Side-chain changes in an antibody Fv modelled against an ESX-1 secretion-associated protein

The starting design was an antibody Fv set against the helices of an ESX-1 secretion-associated protein from Nocardia camponoti. All structures and binding effects described here were computed, not measured.

Target sequence: MAVGDSAVSQMWGAVNSGQLEINPESAREVASAYFRFAQQCDGWLNNARELTQISGFGGIESAKQLQHGFATKASDLIDVLLQLKSATLSMAQAHLTAADILGEEDSLNAAAIKAVGQ

Starting design: VH: QVQLVQSGAEVKKPGASVKVSCKASGYTFRYYLINWMRQAPGQGLEWMGWIIPIIDYTTYADKFQGRVTFTLDTSISTAYMELSRLRSDDTAVYYCARMNIDLGDNAFDYWGQGTLVTVSS VL: DVVMTQSPLSLPVTLGQPASISCRSSQSVLFVNGKTQLHWYLQKPGQSPQLLIYLVSNRASGVPDRFSGSGSGTDFTLKISRVEAEDVGVYYCMQNRNFIATFGQGTKLEIK

Structure prediction before any mutation:
């Protein structure tokens, strides 16, 4: 089970069943907060990716073993951070979907554009 | 009517940069992810990354990290893709597409018409 | 990275006959939101790609019902019950499970 899977699945269950109600302004603010957290995960990902490129531990066997251990742990961390970023983006998506904000605004925008073009 | 209208074809020399625009209409621009793809002549589609207009947040495919920049002008509902240090193998048609985030389907429901960028010496 | 593999890459079909295109992913494309993020696009000659099928089996607006999608796990199929001249083009499967999209190589459908 990936990081955040249970919470995301429960949120989408509520969204899909109509149990989550949120006004458009709140949905935007919550979604923006989640997007900013995903951005923070990118910073952590960059740091972790640098650890997978560790070299220069020297030629002795114990140093090579230590270098391999760091690269392996960094790779595991990257996997966790990618899962967390993905879950965070899905939480933002769920809140925007629950508010039906994109559908309602698209309909109003389409009507407004049509009226102007007439 | 959702539309994505891209800027016209460009011819560039190796080492130059190109900036392609993607103007959106018919929907609320800041709530939809804009994805960028390219397609070299006779080749398949390649994803380059996306930008989330509501907070100006980008993710780039690893292949393009460090060479591509996505930007926005939300006042005119326009996304931009700038690719630097162009090489001949960057010759391609570049596309923008809107990601359909309604009900979490992550599909690209509307595409721009494409912008041919030719890189030749 | 999720690798998407299509077969066949070239598909000559007689008008009115069925066509079938396979897409296999290197790992599950079931996303944490409970939805299988497998989508199909058609790129007609000289045009940009257009969404054909989303979430495995849902037809996009305006897509005729002769197109259908199916599959689960890592194996997915696009079917055309009766190929028409307007169906010519290149078909791509795509996964976007983690907001990181990858496309299959494309299947060029031609009338023979």
């Amino acid at each position: 089970m990936a990081v955040g899977d249970s919470a995301v699945s429960q949120m989408w269950g509520a969204v899909n069943s109509g149990q989550l109600e949120i006004n458009p302004e709140s949905a935007r603010e919550v979604a923006s907060a989640y997007f900013r957290f995903a951005q923070q995960c990118d910073g952590w990902l960059n740091n972790a990716r640098e650890l997978t490129q560790i070299s220069g531990f020297g030629g002795i066997e114990s140093a090579k073993q230590l270098q391999h251990g760091f690269a392996t742990k960094a790779s595991d961390l990257i996997d966790v951070l990618l899962q967390l970023k993905s879950a965070t983006l899905s939480m933002a998506q769920a809140h925007l979907t629950a508010a039906d904000i994109l559908g309602e605004e698209d309909s109003l925008n389409a009507a407004a554009i049509k009226a102007v073009g007439q | 009517q959702v539309q994505l209208v891209q800027s016209g074809a460009e011819v560039k020399k190796p080492g130059a940069s190109v900036k392609v625009s993607c103007k959106a209409s018919g929907y609320t621009f800041r709530y939809y992810l804009i994805n960028w793809m390219r397609q070299a002549p006779g080749q398949g589609l390649e994803w380059m990354g996306w930008i989330i207009p509501i907070i100006d947040y980008t993710t780039y495919a690893d292949k393009f990290q460090g060479r591509v920049t996505f930007t926005l002008d939300t006042s005119i509902s326009t996304a931009y893709m700038e690719l630097s240090r162009l090489r001949s193998d960057d010759t391609a048609v570049y596309y923008c597409a809107r990601m359909n985030i309604d009900l979490g389907d992550n599909a690209f429901d509307y595409w721009g018409q494409g912008t041919l960028v030719t890189v030749s010496s | 990275d999720v690798v998407m593999t299509q077969s066949p890459l070239s598909l000559p079909v007689t008008l009115g006959q069925p066509a079938s295109i396979s897409c296999r992913s290197s790992q599950s494309v079931l996303f944490v939101n409970g939805k299988t993020q497998l989508h199909w696009y058609l790129q007609k000659p000289g045009q940009s790609p257009q969404l054909l099928i989303y979430l495995v089996s849902n037809r996009a607006s305006g897509v005729p019902d002769r197109f259908s999608g199916s599959g689960s796990g890592t194996d997915f199929t696009l079917k055309i019950s009766r190929v028409e001249a307007e169906d010519v083009g290149v078909y791509y499967c795509m996964q976007n499970r983690n907001f990181i999209a990858t496309f299959g190589q494309g299947t060029k459908l031609e009338i023979k």

Residues are numbered sequentially along the target, the heavy chain (HC) and the light chain (LC). In CDR-H2, HC Ile52, Ile54 and Ile55 gathered around target Phe35, while HC Tyr57 lay along target Ala38, Gln39 and Asp42. CDR-H3 reached target Gln93 and Thr97, and the LC loops covered target Trp12, Ser86, Leu89 and Ser90.

The CDR-H3 mutant HC Gly104His was predicted to bind worse than the starting design, which remained the baseline. Glycine had only grazed target Trp12, Gln93 and Thr97, and the mutant could not be placed reliably. There may have been too little room for a ring.

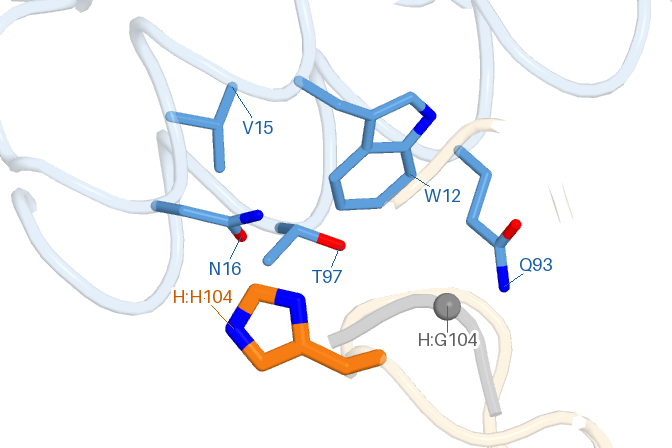
HC Gly104His near target Trp12, Gln93 and Thr97, with the old residue gray, the new one orange and target residues blue. Here and below, any dashes link polar atoms that lie close in one sampled model; the text goes by what most predictions agree on, which may be fewer bonds.

LC Asn33Phe, in CDR-L1, came out behind in the prediction. Asparagine had rested against target Trp12. Although aromatic rings often pair well, phenylalanine gave no dependable binding mode, perhaps because it was too bulky here.

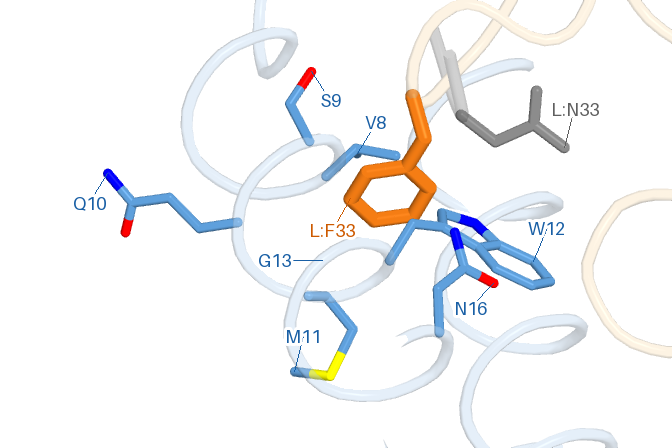
LC Asn33Phe, laid onto the baseline pose, near target Ser9, Trp12 and Asn16.

For HC Ile55Pro in CDR-H2, the predicted effect was neutral, and isoleucine stayed. Proline kept the contacts with target Ser32 and Phe35 but not Arg36. Hydrogen bonds from HC Tyr57 to the target Ala38 backbone and from HC Thr59 to target Lys85 also disappeared, suggesting that neither was essential.

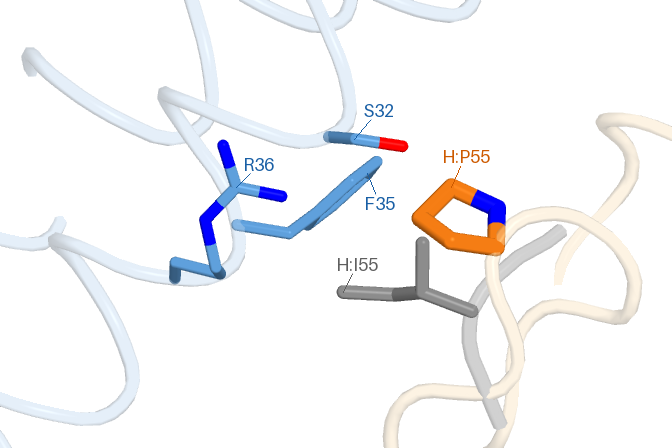
HC Ile55Pro beside target Ser32, Phe35 and Arg36.

HC Tyr31Val, in CDR-H1, was predicted to bind about as well as the baseline and was not kept. Tyrosine had leaned on target Arg28 and hydrogen-bonded to it and to Glu105, whereas valine made no lasting contact. Those interactions apparently added little.

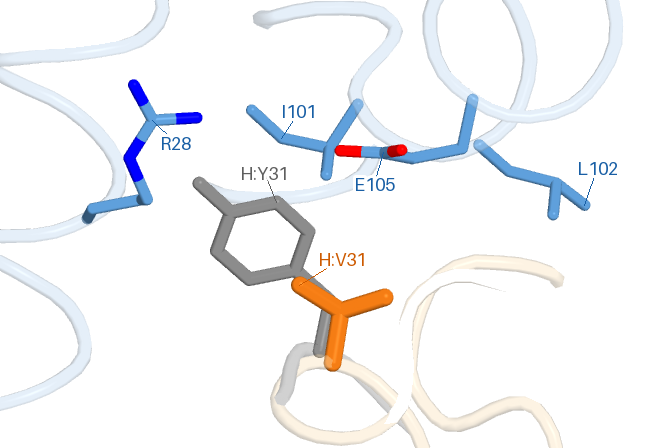
HC Tyr31Val with target Arg28 and Glu105.

The CDR-H2 mutant HC Thr59Ile was a poorer predicted binder. Isoleucine lacks the hydroxyl that had suited threonine to a hydrogen bond with target Lys85, and the complex became uncertain. Since that bond had vanished harmlessly in HC Ile55Pro, the larger, greasier side chain may have been the greater problem.

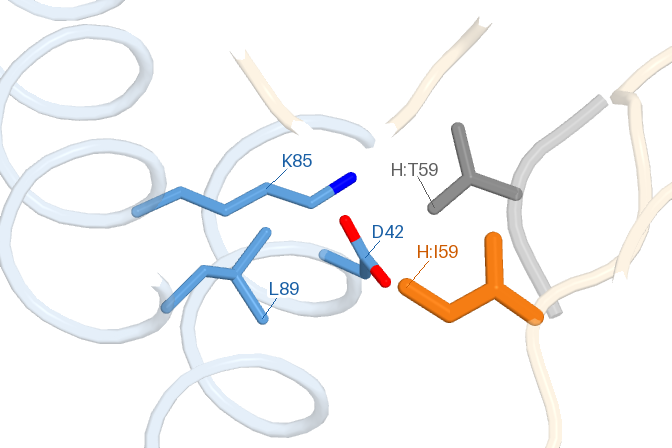
HC Thr59Ile near target Asp42, Lys85 and Leu89.

HC Tyr57Val had a negative predicted effect. Tyrosine had covered target Ala38, Gln39 and Asp42, hydrogen-bonding to Asp42 and the Ala38 backbone. Valine yielded no trustworthy pose, plausibly because it has neither the reach nor the hydroxyl.

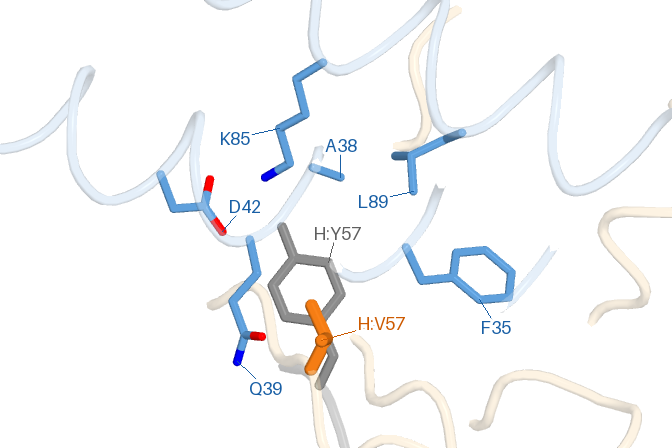
HC Tyr57Val, laid onto the baseline pose, with target Ala38, Gln39 and Asp42.

HC Ile54Leu, in CDR-H2, came out ahead in the prediction and became the baseline. Isoleucine had touched target Arg28 and Phe35, while leucine touched only Phe35. The contacts alone did not explain the gain, though branching farther from the backbone may have given an easier fit against the ring.

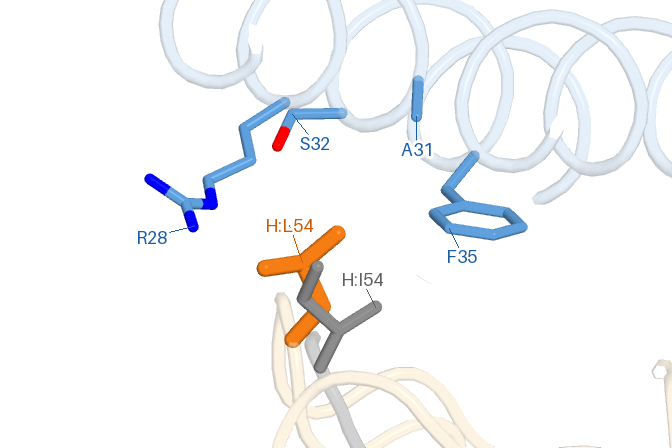
HC Ile54Leu beside target Arg28, Ser32 and Phe35.

At the same position, HC Leu54Asn was predicted to bind far worse. Leucine's contact with target Phe35 gave way to an unresolved complex. Asparagine is similar in size but polar, so this site probably needed a hydrophobic partner for the ring.

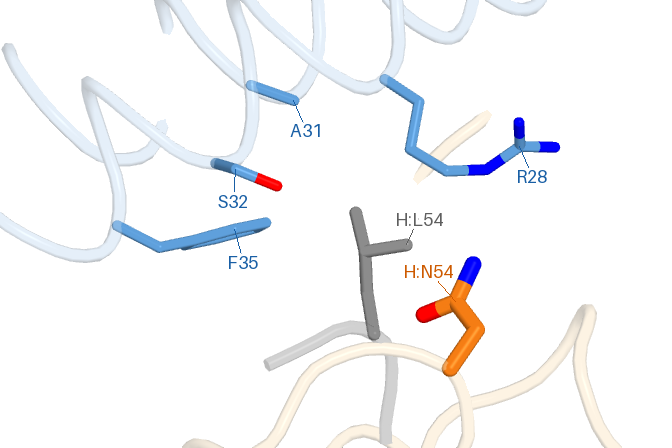
HC Leu54Asn beside target Arg28, Ser32 and Phe35.

The predicted effect of HC Leu103Gly in CDR-H3 was positive, and the change was carried forward. Leucine had held no steady contact, and glycine only brushed target Trp12, but the Fv shifted. HC Tyr31 now met target Ala99, HC Leu54 met target Ser32, and HC Tyr57 met target Phe35. Packing was lost between HC Trp50 and target Leu89, LC Asn33 and target Trp12, and LC Asn98 and target Ser86. Removing an unused hydrophobic side chain may have let the Fv settle differently.

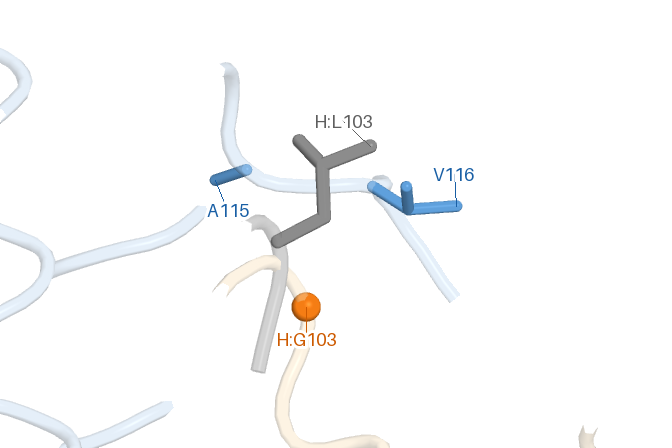
HC Leu103Gly with target Ala115 and Val116.

HC Tyr57Asp came out far behind in the prediction. Tyrosine had spanned target Phe35, Ala38 and Gln39 and hydrogen-bonded to Asp42, while aspartate gave no reliable pose. Like valine it lacked the ring, and its charge probably added repulsion from target Asp42.

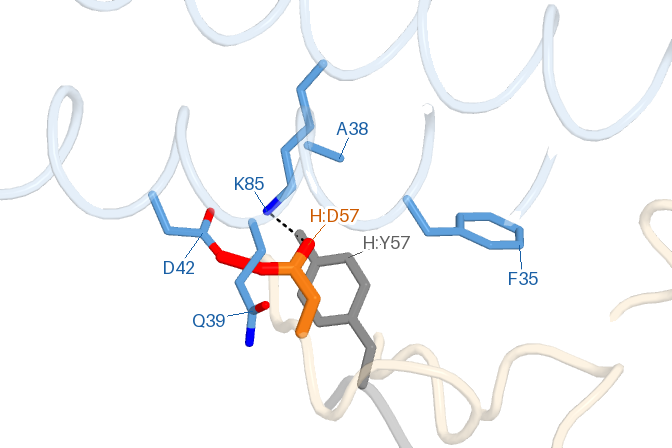
HC Tyr57Asp with target Phe35, Ala38, Gln39 and Asp42.

LC Phe99Leu, in CDR-L3, was a much poorer predicted binder. The ring had pressed against target Leu89 and Gln93, and without it the Fv's placement was uncertain. Hydrophobicity alone seemed insufficient, which pointed to a need for a broad, flat side chain.

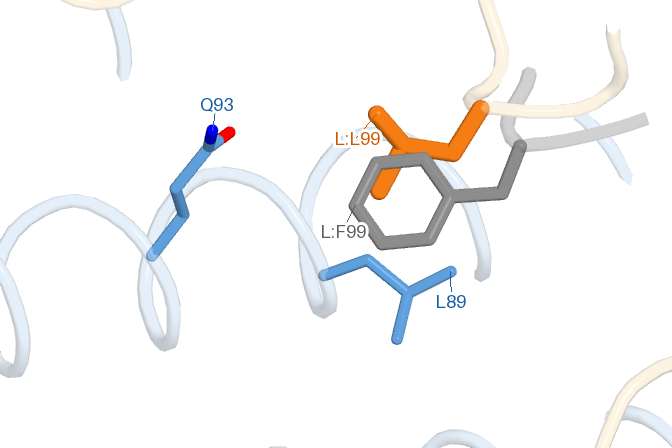
LC Phe99Leu next to target Leu89 and Gln93.

HC Gly103Asp left predicted binding essentially unchanged, so glycine stayed. In place of a glancing contact with target Trp12, aspartate hydrogen-bonded to target Asn16. HC Trp50 regained target Leu89, and LC Asn98 and Phe99 packed against target Ser86. This tolerance suggested that losing leucine had mattered more than gaining glycine's flexibility.

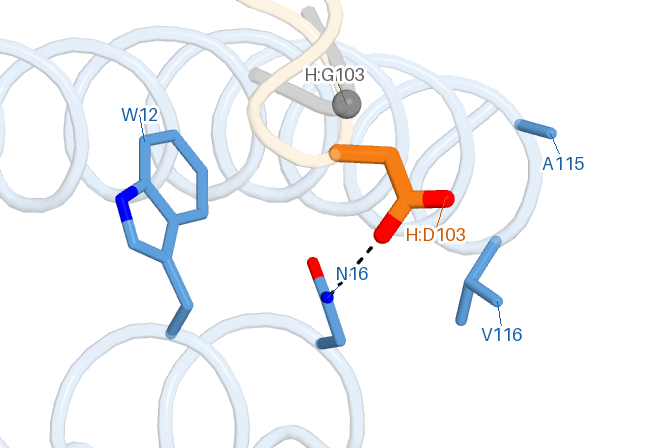
HC Gly103Asp near target Trp12 and Asn16.

HC Asp105Thr, also in CDR-H3, came out level in the prediction and was not adopted. Aspartate had skimmed target Gln93, and threonine had no consistent partner. HC Asp102 no longer sat near the like-charged target Asp100, HC Trp50 met target Leu89, and HC Thr59 and LC Asn98 gained hydrogen bonds to target Lys85 and Ser86, respectively. Why these brought no benefit was unclear.

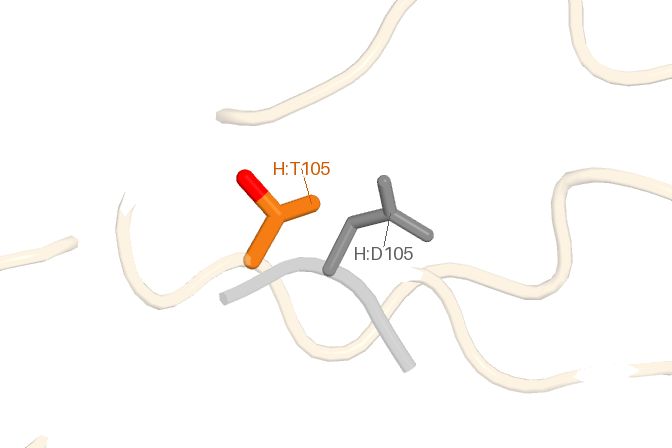
HC Asp105Thr, with no target residue close enough to draw.

The CDR-H3 mutant HC Ile101Arg was a better predicted binder and became the baseline. Isoleucine had touched target Leu96, with its backbone hydrogen-bonded to target Thr97. Arginine lay along target Gln93 and Leu96, hydrogen-bonded to Thr97 and the Leu96 backbone, and formed a salt bridge with Asp100. Its long stem and positive tip probably suited this hydrophobic patch with an acidic edge.

The Fv also shifted, bringing HC Trp50 to target Leu89, HC Thr59 to target Lys85 and LC Leu30 to target Val3. HC Arg30 parted from the like-charged target Arg28, and HC Tyr31 left target Ala99 and Asp100.

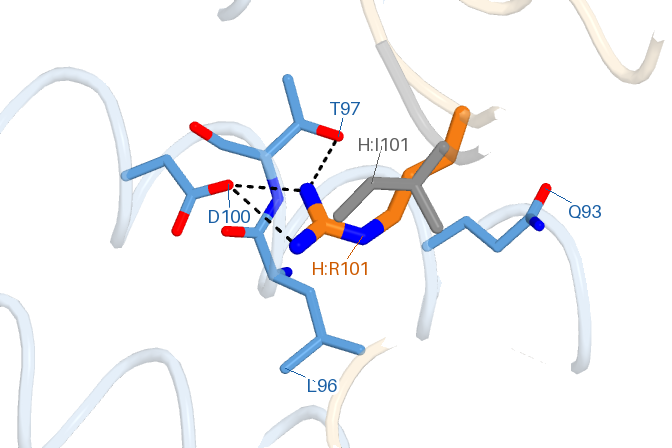
HC Ile101Arg with target Gln93, Leu96, Thr97 and Asp100.

LC Asn98Tyr, in CDR-L3, had a neutral predicted effect, and asparagine was retained. Tyrosine gave up the hydrogen bonds to target Ser86 but still lay against it and reached target Gln83. The extra packing may have offset the polar loss.

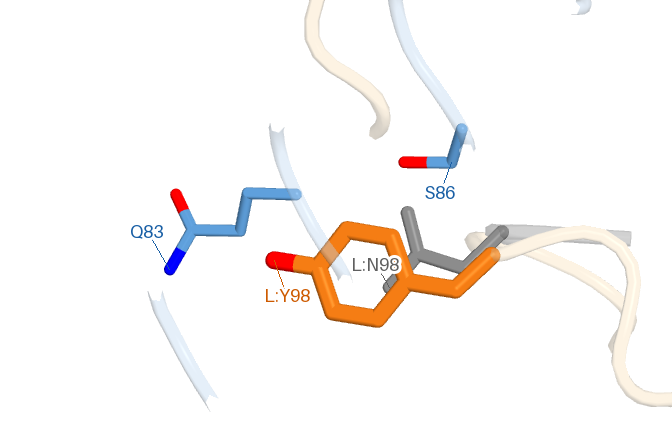
LC Asn98Tyr beside target Gln83 and Ser86.

HC Ile55Tyr was predicted to bind worse. Tyrosine kept target Phe35 and Arg36 and added a hydrogen bond to Gln39, but lost Ser32, which both isoleucine and proline had touched. HC Leu54 gained target Leu96, while HC Arg30 again approached target Arg28. That repulsion, or the lost contact, may have outweighed the additions.

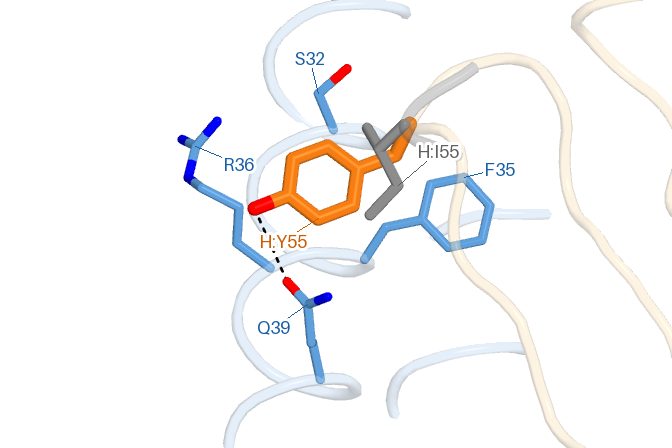
HC Ile55Tyr with target Ser32, Phe35, Arg36 and Gln39.

For HC Met99Ser in CDR-H3, the predicted effect was strongly negative. Methionine had scarcely reached target Gln93, and serine made no stable contact. Elsewhere, hydrogen bonds were lost from HC Arg101 to target Thr97 and from the LC Val32 backbone to target Ser6. Methionine may have supported the binding loops from within the Fv.

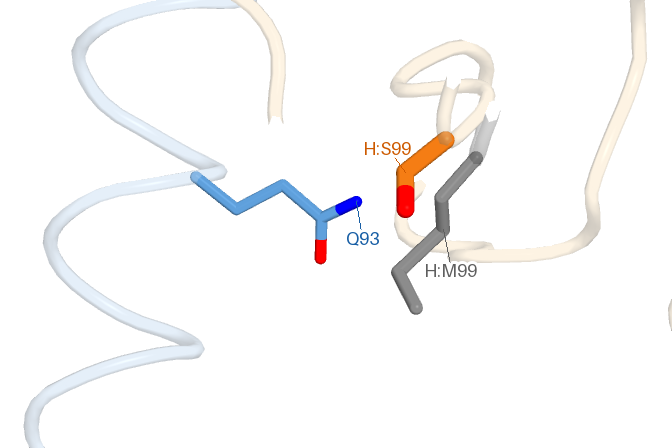
HC Met99Ser near target Gln93.

The best design overall carried HC Ile54Leu, Leu103Gly and Ile101Arg. It was predicted to bind far better than the starting design, and its interface was modelled with confidence.

Final design: VH: QVQLVQSGAEVKKPGASVKVSCKASGYTFRYYLINWMRQAPGQGLEWMGWIIPLIDYTTYADKFQGRVTFTLDTSISTAYMELSRLRSDDTAVYYCARMNRDGGDNAFDYWGQGTLVTVSS VL: DVVMTQSPLSLPVTLGQPASISCRSSQSVLFVNGKTQLHWYLQKPGQSPQLLIYLVSNRASGVPDRFSGSGSGTDFTLKISRVEAEDVGVYYCMQNRNFIATFGQGTKLEIK

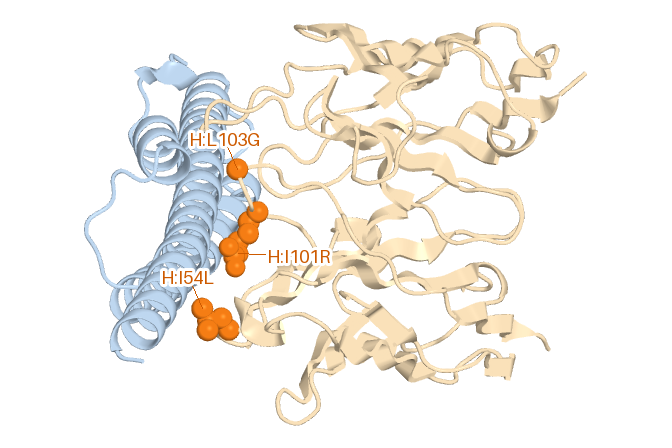
The whole final complex, with the target pale blue, the Fv pale orange and HC Ile54Leu, Leu103Gly and Ile101Arg as orange spheres.

Against this target, the predictions favored an aliphatic cluster around target Phe35, built from HC Ile52, Leu54 and a compact residue at HC 55. They favored aromatic rings at HC Tyr57, beside target Ala38 and Asp42, and at LC Phe99, against target Leu89 and Gln93. In CDR-H3 they preferred arginine at HC 101 facing target Asp100, methionine at HC 99, and glycine or aspartate over leucine at HC 103. They disfavored shrinking those aromatics or the methionine, placing a polar residue at HC 54, replacing HC Thr59 with isoleucine, and introducing aromatic bulk at HC 55, HC 104 or LC 33.